Shaping a minibinder for glutathione-specific gamma-glutamylcyclotransferase

How does a small helical protein grip a site built largely from loops, where exposed backbone groups, aromatic rings and charges of both signs lie close together? It must supply polar partners and nonpolar surface without crowding either. That is the problem posed by our target, a glutathione-specific gamma-glutamylcyclotransferase from Alphaproteobacteria.

Target sequence: MKNPFFFGYGSLVNKSTHLYENAHTARISGWRRTWRHTPHHPVSLLTATPCAASEIDGLIAEVPNANWQALDERESGYDRHVATTVAHPLSHTPEIAIYAVPLQVPFQSPHAPRILLSYLDVVVQGFLLEYGEEGVARFFATTDGWDTPILNDRATPQYPRARILSPDQTALVDDFIARLAMKPQ

Starting minibinder, 71 residues: MEDMSVEELAAEFYQTIELVRQLNMDPDADREEIERLEEYAFELFKEIRKRSDDEDEVNDALSTFMLMFFH

Predicted structure:
Amino acid sequence: MKNPFFFGYGSLVNKSTHLYENAHTARISGWRRTWRHTPHHPVSLLTATPCAASEIDGLIAEVPNANWQALDERESGYDRHVATTVAHPLSHTPEIAIYAVPLQVPFQSPHAPRILLSYLDVVVQGFLLEYGEEGVARFFATTDGWDTPILNDRATPQYPRARILSPDQTALVDDFIARLAMKPQ
Amino acid sequence: MEDMSVEELAAEFYQTIELVRQLNMDPDADREEIERLEEYAFELFKEIRKRSDDEDEVNDALSTFMLMFFH
């Protein structure tokens, strides 16, 4: 019996942030990545929503000890969904799940949410390392919610897994953010 | 952990999160030690949620811990 996997579309893609085993790049169809705010958090959360015409890049990794209960507890605040449309390089077809905030939660929130730049840095670094600059471009193109302001917390990072990016990596993030400001909202 | 007040649990939780953040910024830090500290922070969060009667305290701890979720 082989272990099940879970699909990550944000920080899981950055292998330097975790020790999950048997990690592989993967793509899921029928989902779209988005920033969302929940009523209880001033920080915008990265999540995914069903979207039939969309596919997003990510990474699959083994569920430790096949223990879904433990992983669900670690991902409390997110719901687990069966994922049957994942393209991956494994020679077998494991059970795969994806975590997303509850789908009926309103996209808008009464709080003034912010995307943490220290978190975005880590996510973009992950996509750069696993997928190259073209993969970073796809991350931005397949993610909604960029009308949420970005809080530049690099000097005093709020994200517990914040990392020091190289000057070139930092410049890449800043360049893509600048491109967002040039787009019609 | 049974001998700690809720106030002490919260202080330990936030100190542990700060240590995790500092270690993640250190290129020489041991990833196994960071994972152990993250697990410790998770255990502290669970105890705070179990014992605290202050909804704002629980929500603040949850929002801090949710930043460490993988998705």
């Amino acid at each position: 019996m082989k272990n099940p996997f879970f699909f990550g579309y944000g920080s899981l893609v950055n292998k330097s942030t975790h020790l999950y085993e048997n990690a592989h790049t993967a793509r899921i169809s029928g989902w779209r990545r988005t920033w969302r705010h929940t009523p209880h958090h001033p920080v915008s959360l990265l999540t995914a929503t069903p979207c039939a015409a969309s596919e997003i890049d990510g990474l699959i990794a083994e569920v430790p000890n096949a223990n879904w209960q433990a992983l669900d507890e670690r991902e409390s605040g997110y719901d687990r969904h069966v994922a049957t449309t994942v393209a991956h390089p494994l020679s077998h077809t494991p059970e795969i799940a994806i975590y997303a905030v509850p789908l009926q939660v309103p996209f808008q929130s009464p709080h003034a949410p912010r995307i943490l730049l220290s978190y975005l840095d880590v996510v973009v670094q992950g996509f750069l390392l696993e997928y190259g600059e073209e993969g970073v471009a796809r991350f931005f193109a397949t993610t909604d919610g960029w009308d949420t302001p970005i809080l530049n917390d690099r000097a005093t990072p709020q994200y517990p897994r914040a990392r020091i990016l190289s000057p070139d990596q930092t410049a890449l993030v800043d360049d893509f953010i600048a491109r967002l400001a040039m787009k019609p909202q | 952990m049974e001998d700690m007040s809720v106030e002490e649990l919260a202080a330990e939780f936030y100190q542990t999160i700060e240590l995790v953040r500092q270690l993640n910024m250190d290129p020489d830090a041991d990833r196994e030690e960071i994972e152990r500290l993250e697990e410790y922070a998770f255990e502290l969060f669970k105890e705070i949620r179990k014992r605290s009667d202050d909804e704002d305290e629980v929500n603040d701890a949850l929002s801090t811990f949710m930043l460490m979720f993988f998705h």

All structures and binding effects here are computed predictions, and experiments might tell a different story. Each design mutates the binder and is compared with the current lead, initially the starting sequence. Mutations carry forward only when a design takes the lead.

1. What happens when p.Phe42Tyr and p.Asn59Tyr put tyrosines on helices 2 and 3? Result: The pair is predicted to impair binding. Binder Phe42 lies against target Glu73 and Arg74; tyrosine hydrogen-bonds to the glutamate but leaves the arginine. Binder Tyr59 meets target His40 more fully than asparagine does. The gains apparently fail to cover the costs, though neither mutation can be blamed alone.

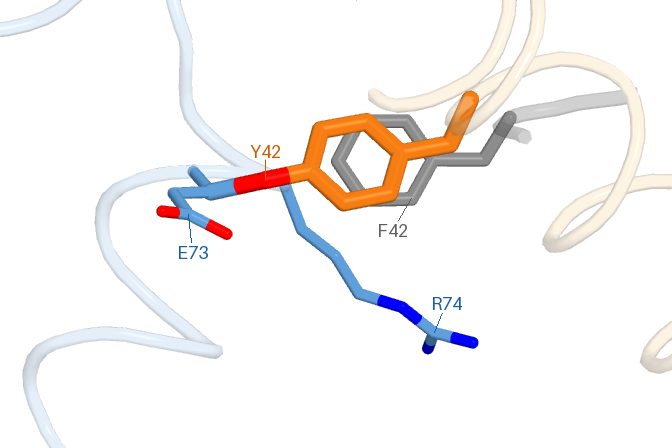
The p.Phe42Tyr site, with the old side chain gray, the new one orange, and target Glu73 and Arg74 blue. The close-ups each come from a single predicted structure, whose polar contacts are dashed; the text counts only contacts that most of the models share.

2. How does p.Arg31Leu, on helix 2, affect the complex? Result: It is predicted to destabilize it. Arginine hydrogen-bonds to the backbone of target Ser16 and Thr17 and rests against Thr17 and Leu19, whereas leucine only grazes Leu19. Losing that hold probably outweighs removing a positive charge near target Arg163.

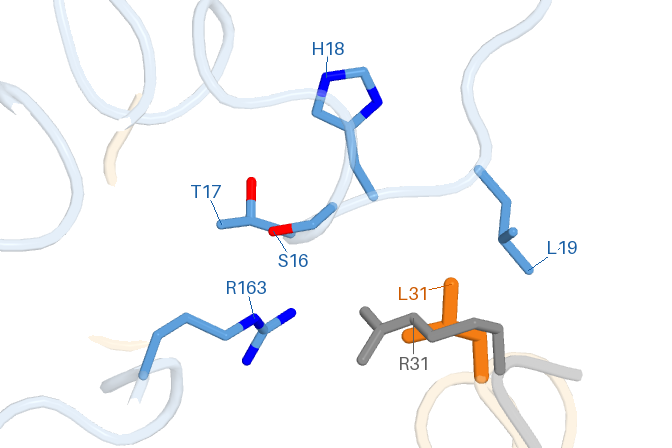
The p.Arg31Leu site with target Ser16 to Leu19 and Arg163.

3. What about p.Arg31Ser with p.Lys46Tyr, both on helix 2? Result: This design is predicted to bind worse. Binder Ser31 keeps none of arginine's contacts, while Tyr46 turns a glancing touch on target Glu73 into a fuller one. Short reach at position 31 would fit the previous result, but the tyrosine may contribute too.

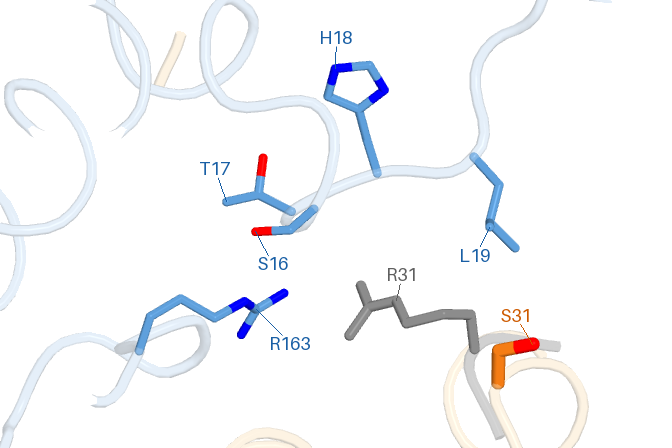
The p.Arg31Ser site with target Ser16 to Leu19 and Arg163.

4. What do the arginines of p.Glu39Arg and p.Phe65Arg bring? Result: They are predicted to impair binding. Target Arg74 loses both its salt bridge to binder Glu39 on helix 2 and its contact with Phe65 on helix 3. Neither arginine finds a firm partner, and the binder shifts. Positive charge plausibly suits this neighborhood poorly.

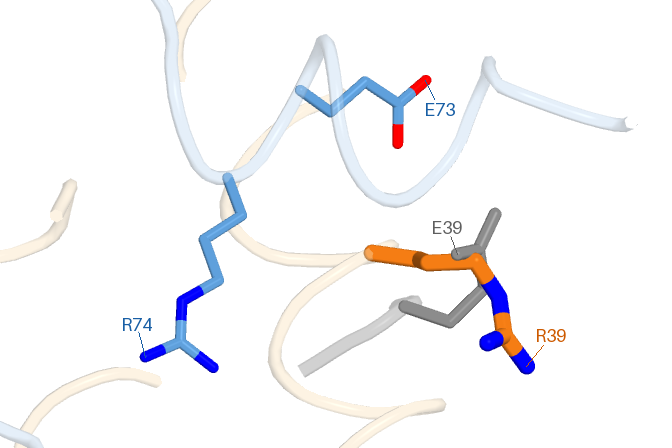
The p.Glu39Arg site with target Glu73 and Arg74.

5. How does helix 3 respond to p.Ser63Asn and p.Leu67Tyr? Result: Predicted binding is about the same, so the current lead stays. Binder Asn63 keeps serine's contact with target His41 and hydrogen-bonds to the His40 backbone. Binder Tyr67 bonds to the target's Val43 backbone but trades Leu116 and Pro160 for Leu45 and Tyr159. The new bonds may merely repay the cost of shedding water.

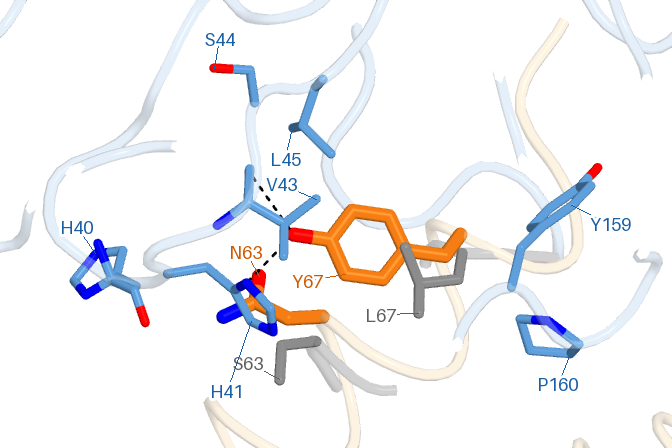
The p.Leu67Tyr and p.Ser63Asn sites with target His40, His41, Val43, Leu45, Tyr159 and Pro160.

6. And if p.Asn59Gln and p.Leu62Gln place glutamines on that helix? Result: The complex is predicted to be about as stable. Binder Gln59 improves on asparagine's faint contact with target His40, while position 62 only skims target Ser76, and now Gly77. Both changes seem peripheral, and neither is kept.

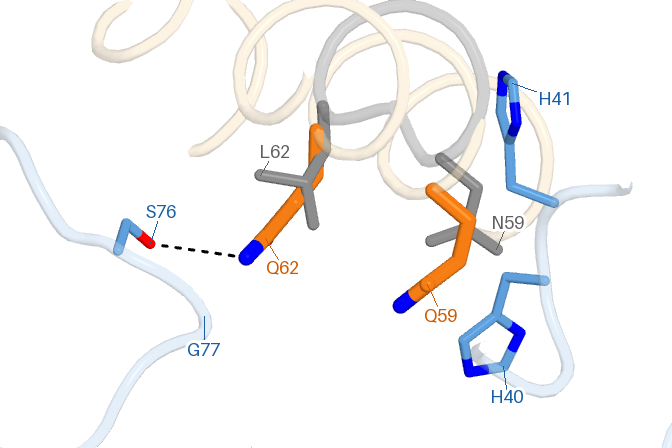
The p.Asn59Gln and p.Leu62Gln sites with target His40, His41, Ser76 and Gly77.

7. What follows from p.Phe42Val together with p.His71Pro at the C-terminus? Result: The design is predicted to bind far better and becomes the current lead. Like histidine, proline touches target Tyr9 and makes backbone hydrogen bonds to Tyr9 and Gly10, but it bonds to Leu12 in place of Ser11 and also nestles against Tyr78 and Tyr99. Binder Val42 still meets target Arg74, binder Lys46 settles against target Glu73, and binder Met66 gains a backbone hydrogen bond to target Tyr78. A rigid proline may suit the aromatic pocket, and valine may ease the seating of helix 2, but their contributions cannot be separated.

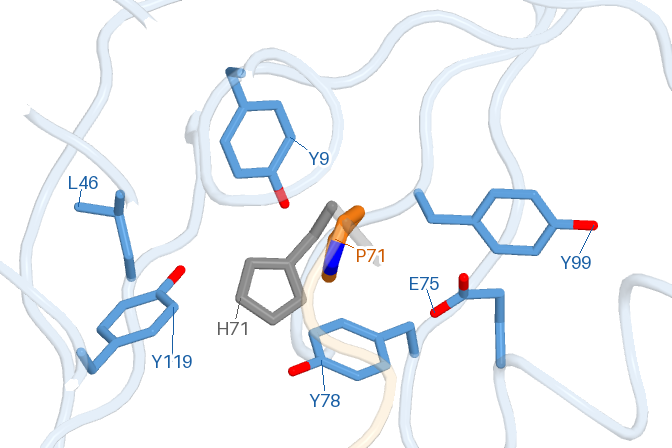
The p.His71Pro site with target Tyr9, Tyr78, Tyr99 and Tyr119.

8. What if p.Asn59Phe adds a ring to helix 3 while p.Phe69Leu removes one? Result: Together they are predicted to destabilize the complex greatly. Binder position 59 loses its hold on target His40, which in the current lead includes a hydrogen bond. Binder position 69 turns from target Arg74 to Pro160 and Arg161, and nearby binder Leu62, Ser63 and Phe65 lose contacts. This suggests a disturbance along the helix.

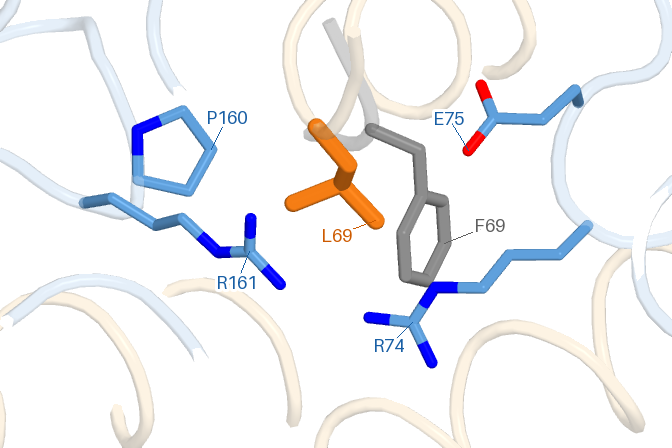
The p.Phe69Leu site with target Arg74, Glu75, Pro160 and Arg161.

9. How does the long, uncharged side chain of p.Arg31Met fare? Result: It is predicted to bind about as well and is not adopted. Methionine gives up arginine's hydrogen bond to the target's Thr17 backbone but lies against His18 and Leu19. Set beside leucine and serine, tried on an earlier lead, it suggests that reaching this loop matters more than charge.

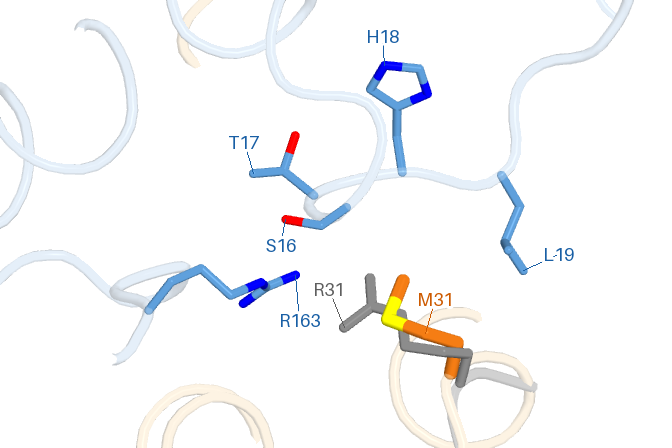
The p.Arg31Met site with target Ser16 to Leu19 and Arg163.

10. What comes of trimming a ring from the binder's tail with p.Phe70Ala? Result: This is predicted to improve binding, and the design becomes the current lead. Phenylalanine contacts target Leu45, Tyr119 and Tyr159, with a backbone hydrogen bond to Ser11; alanine retains only Tyr119. However, binder Leu67 now reaches target Leu45 and Tyr119, so the ring may have occupied space that its neighbor uses better.

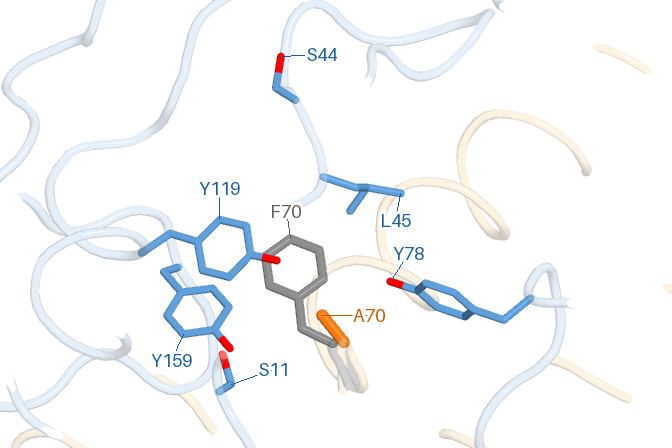
The p.Phe70Ala site with target Ser11, Leu45, Tyr119 and Tyr159.

11. What does p.Phe69Leu do alone? Result: Predicted stability is essentially unchanged, and the current lead stands. Leucine touches target Arg74 as phenylalanine does, so a ring seems unnecessary here. That casts suspicion on p.Asn59Phe, or the combination, in design 8, although the neighboring binder position 70 has changed since then.

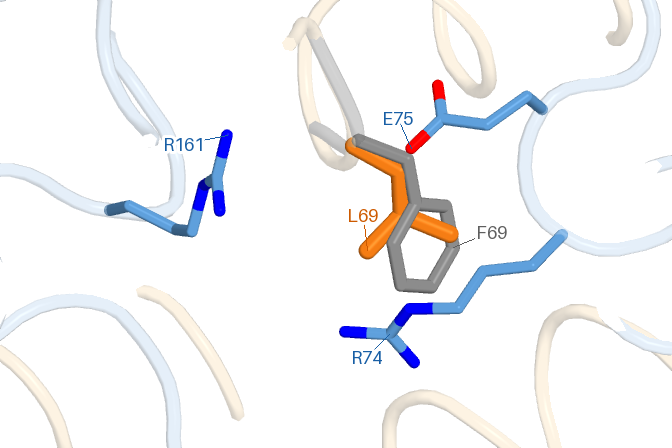
The p.Phe69Leu site with target Arg74, Glu75 and Arg161.

12. Turning to helix 1, what is the effect of p.Arg21Met? Result: Binding is predicted to hold level, so arginine stays. Methionine cannot reproduce its hydrogen bond to the target's Pro157 backbone, but lies along Pro157, Gln158 and Pro160. Nonpolar contact with this proline-rich loop may compensate.

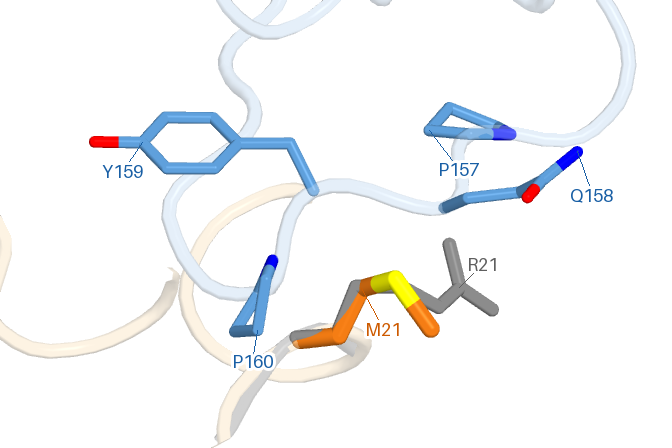
The p.Arg21Met site with target Pro157 to Pro160.

13. What if p.Ile17Gly removes a side chain from the same helix? Result: The design is predicted to bind much as before and is set aside. Isoleucine leans on target Pro160, while glycine has no lasting contact. Other binder residues also cover that proline, perhaps making this contact dispensable.

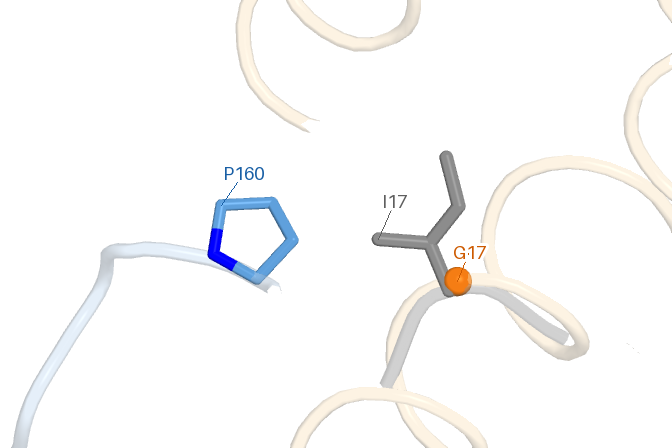
The p.Ile17Gly site with target Pro160.

14. Where do p.Asn59Arg and p.Phe65Ile leave us? Result: Predicted binding is similar, and neither is retained. Binder Arg59 preserves asparagine's hydrogen bond to target His40. Binder Ile65 only brushes target Arg74 and Ser76, where phenylalanine sits closely, while binder Ala70 gains a backbone hydrogen bond to target Ser11. In this pairing, a smaller hydrophobic residue appears sufficient at position 65.

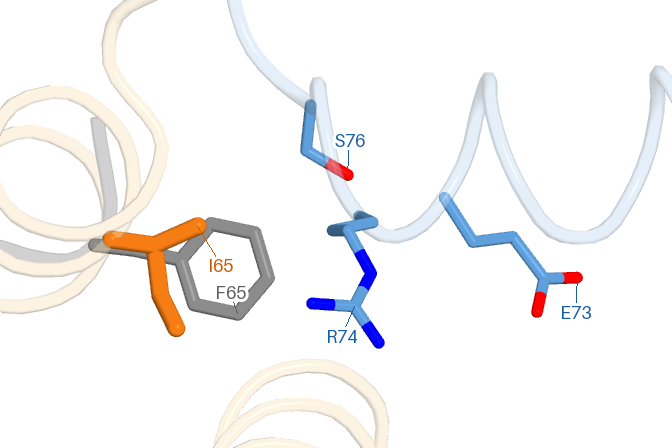
The p.Phe65Ile site with target Glu73, Arg74 and Ser76.

15. How about shortening a side chain with p.Ile17Val? Result: The complex is predicted to be about equally stable, leaving the current lead in place. Valine keeps isoleucine's contact with target Pro160. As with glycine, size here seems to matter little.

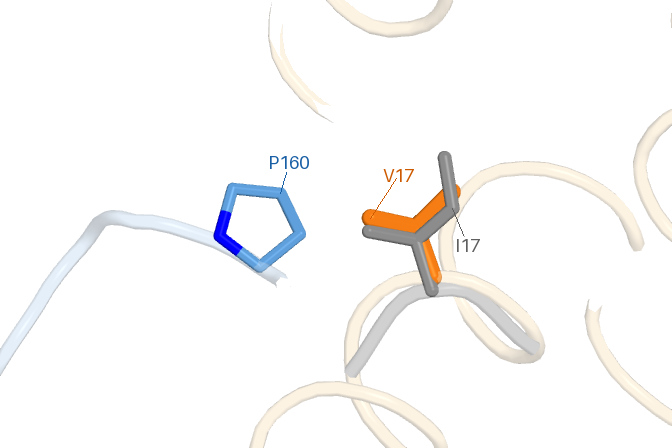
The p.Ile17Val site with target Pro160.

16. What happens when p.Ala70Val adds a branched side chain to the tail? Result: It is predicted to impair binding. Both residues touch target Tyr119, so the contacts do not explain the difference. Since alanine also outperforms phenylalanine, limited room or backbone preference is a reasonable guess.

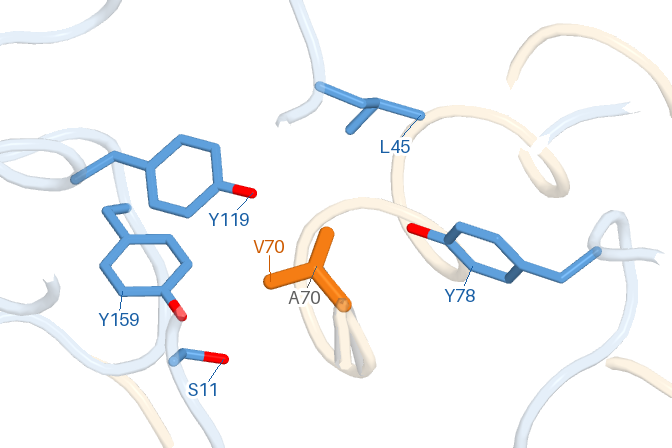
The p.Ala70Val site with target Ser11, Leu45, Tyr78, Tyr119 and Tyr159.

17. What of replacing asparagines through p.Asn24Met and p.Asn59Gln? Result: Binding is predicted to stay much the same, and the current lead remains. On helix 1, binder Met24 forfeits side-chain hydrogen bonds to target Pro160 and Arg163 but spreads across Thr17, Arg161 and Arg163. Binder Gln59 touches target His40 without asparagine's hydrogen bond. Broader contact may offset the polar losses.

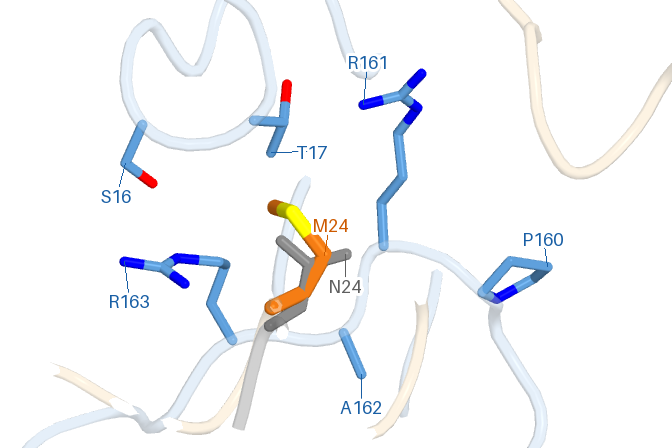
The p.Asn24Met site with target Ser16, Thr17 and Pro160 to Arg163.

18. How does an amide serve on helix 3, with p.Phe65Asn? Result: The design is predicted to bind far worse. Phenylalanine covers target Arg74 and Ser76, whereas asparagine finds no stable partner and the binder adopts a different pose. Given the paired designs with isoleucine and arginine, hydrophobic character here probably helps position the helix.

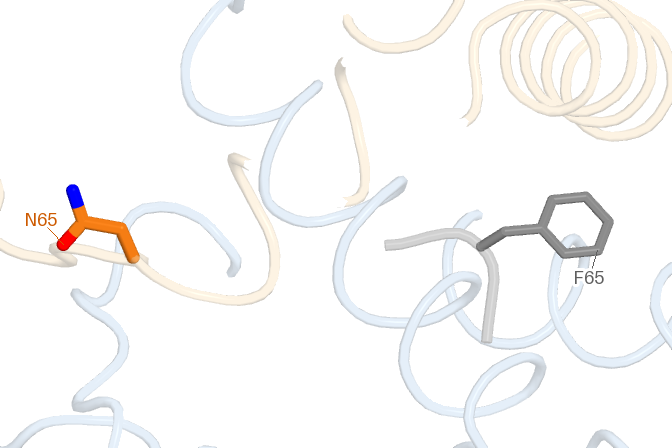
The p.Phe65Asn site, with the old binder laid onto the new pose and no target residue close enough to draw.

The best overall is design 10, which carries p.Phe42Val, p.Phe70Ala and p.His71Pro and is predicted to bind far better than the start.

Final sequence: MEDMSVEELAAEFYQTIELVRQLNMDPDADREEIERLEEYAVELFKEIRKRSDDEDEVNDALSTFMLMFAP

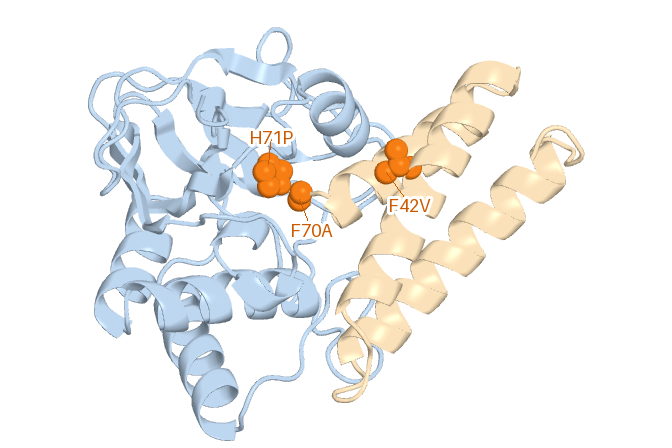
The final complex, with the target pale blue, the binder pale orange and side chains that differ from the start as orange spheres.

So what does this target want? The predictions favor a compact tail, with alanine at binder position 70 and a terminal proline whose backbone bonds to target Tyr9, Gly10 and Leu12. That proline shares its credit with Val42. On helix 3, binder Met66, Leu67 and Met68 supply nonpolar surface to target Leu45, Tyr78 and Pro160. Position 65 favors a hydrophobic residue, and position 69 accepts phenylalanine or leucine.

Around this core, binder Arg21, Asn24 and Met25 hold the target loop from Pro157 to Ile164, while binder Glu35 and Glu38 pair with target Arg74. Binder position 31 favors a long side chain that reaches target Leu19, position 59 accepts several polar residues, and position 17 is permissive. The predictions argue against shorter side chains at 31, polar ones at 65 and added bulk at 70. Less certainly, since these mutations come only in pairs, they also disfavor aromatic rings at 42 or 59 and a positive charge at 39.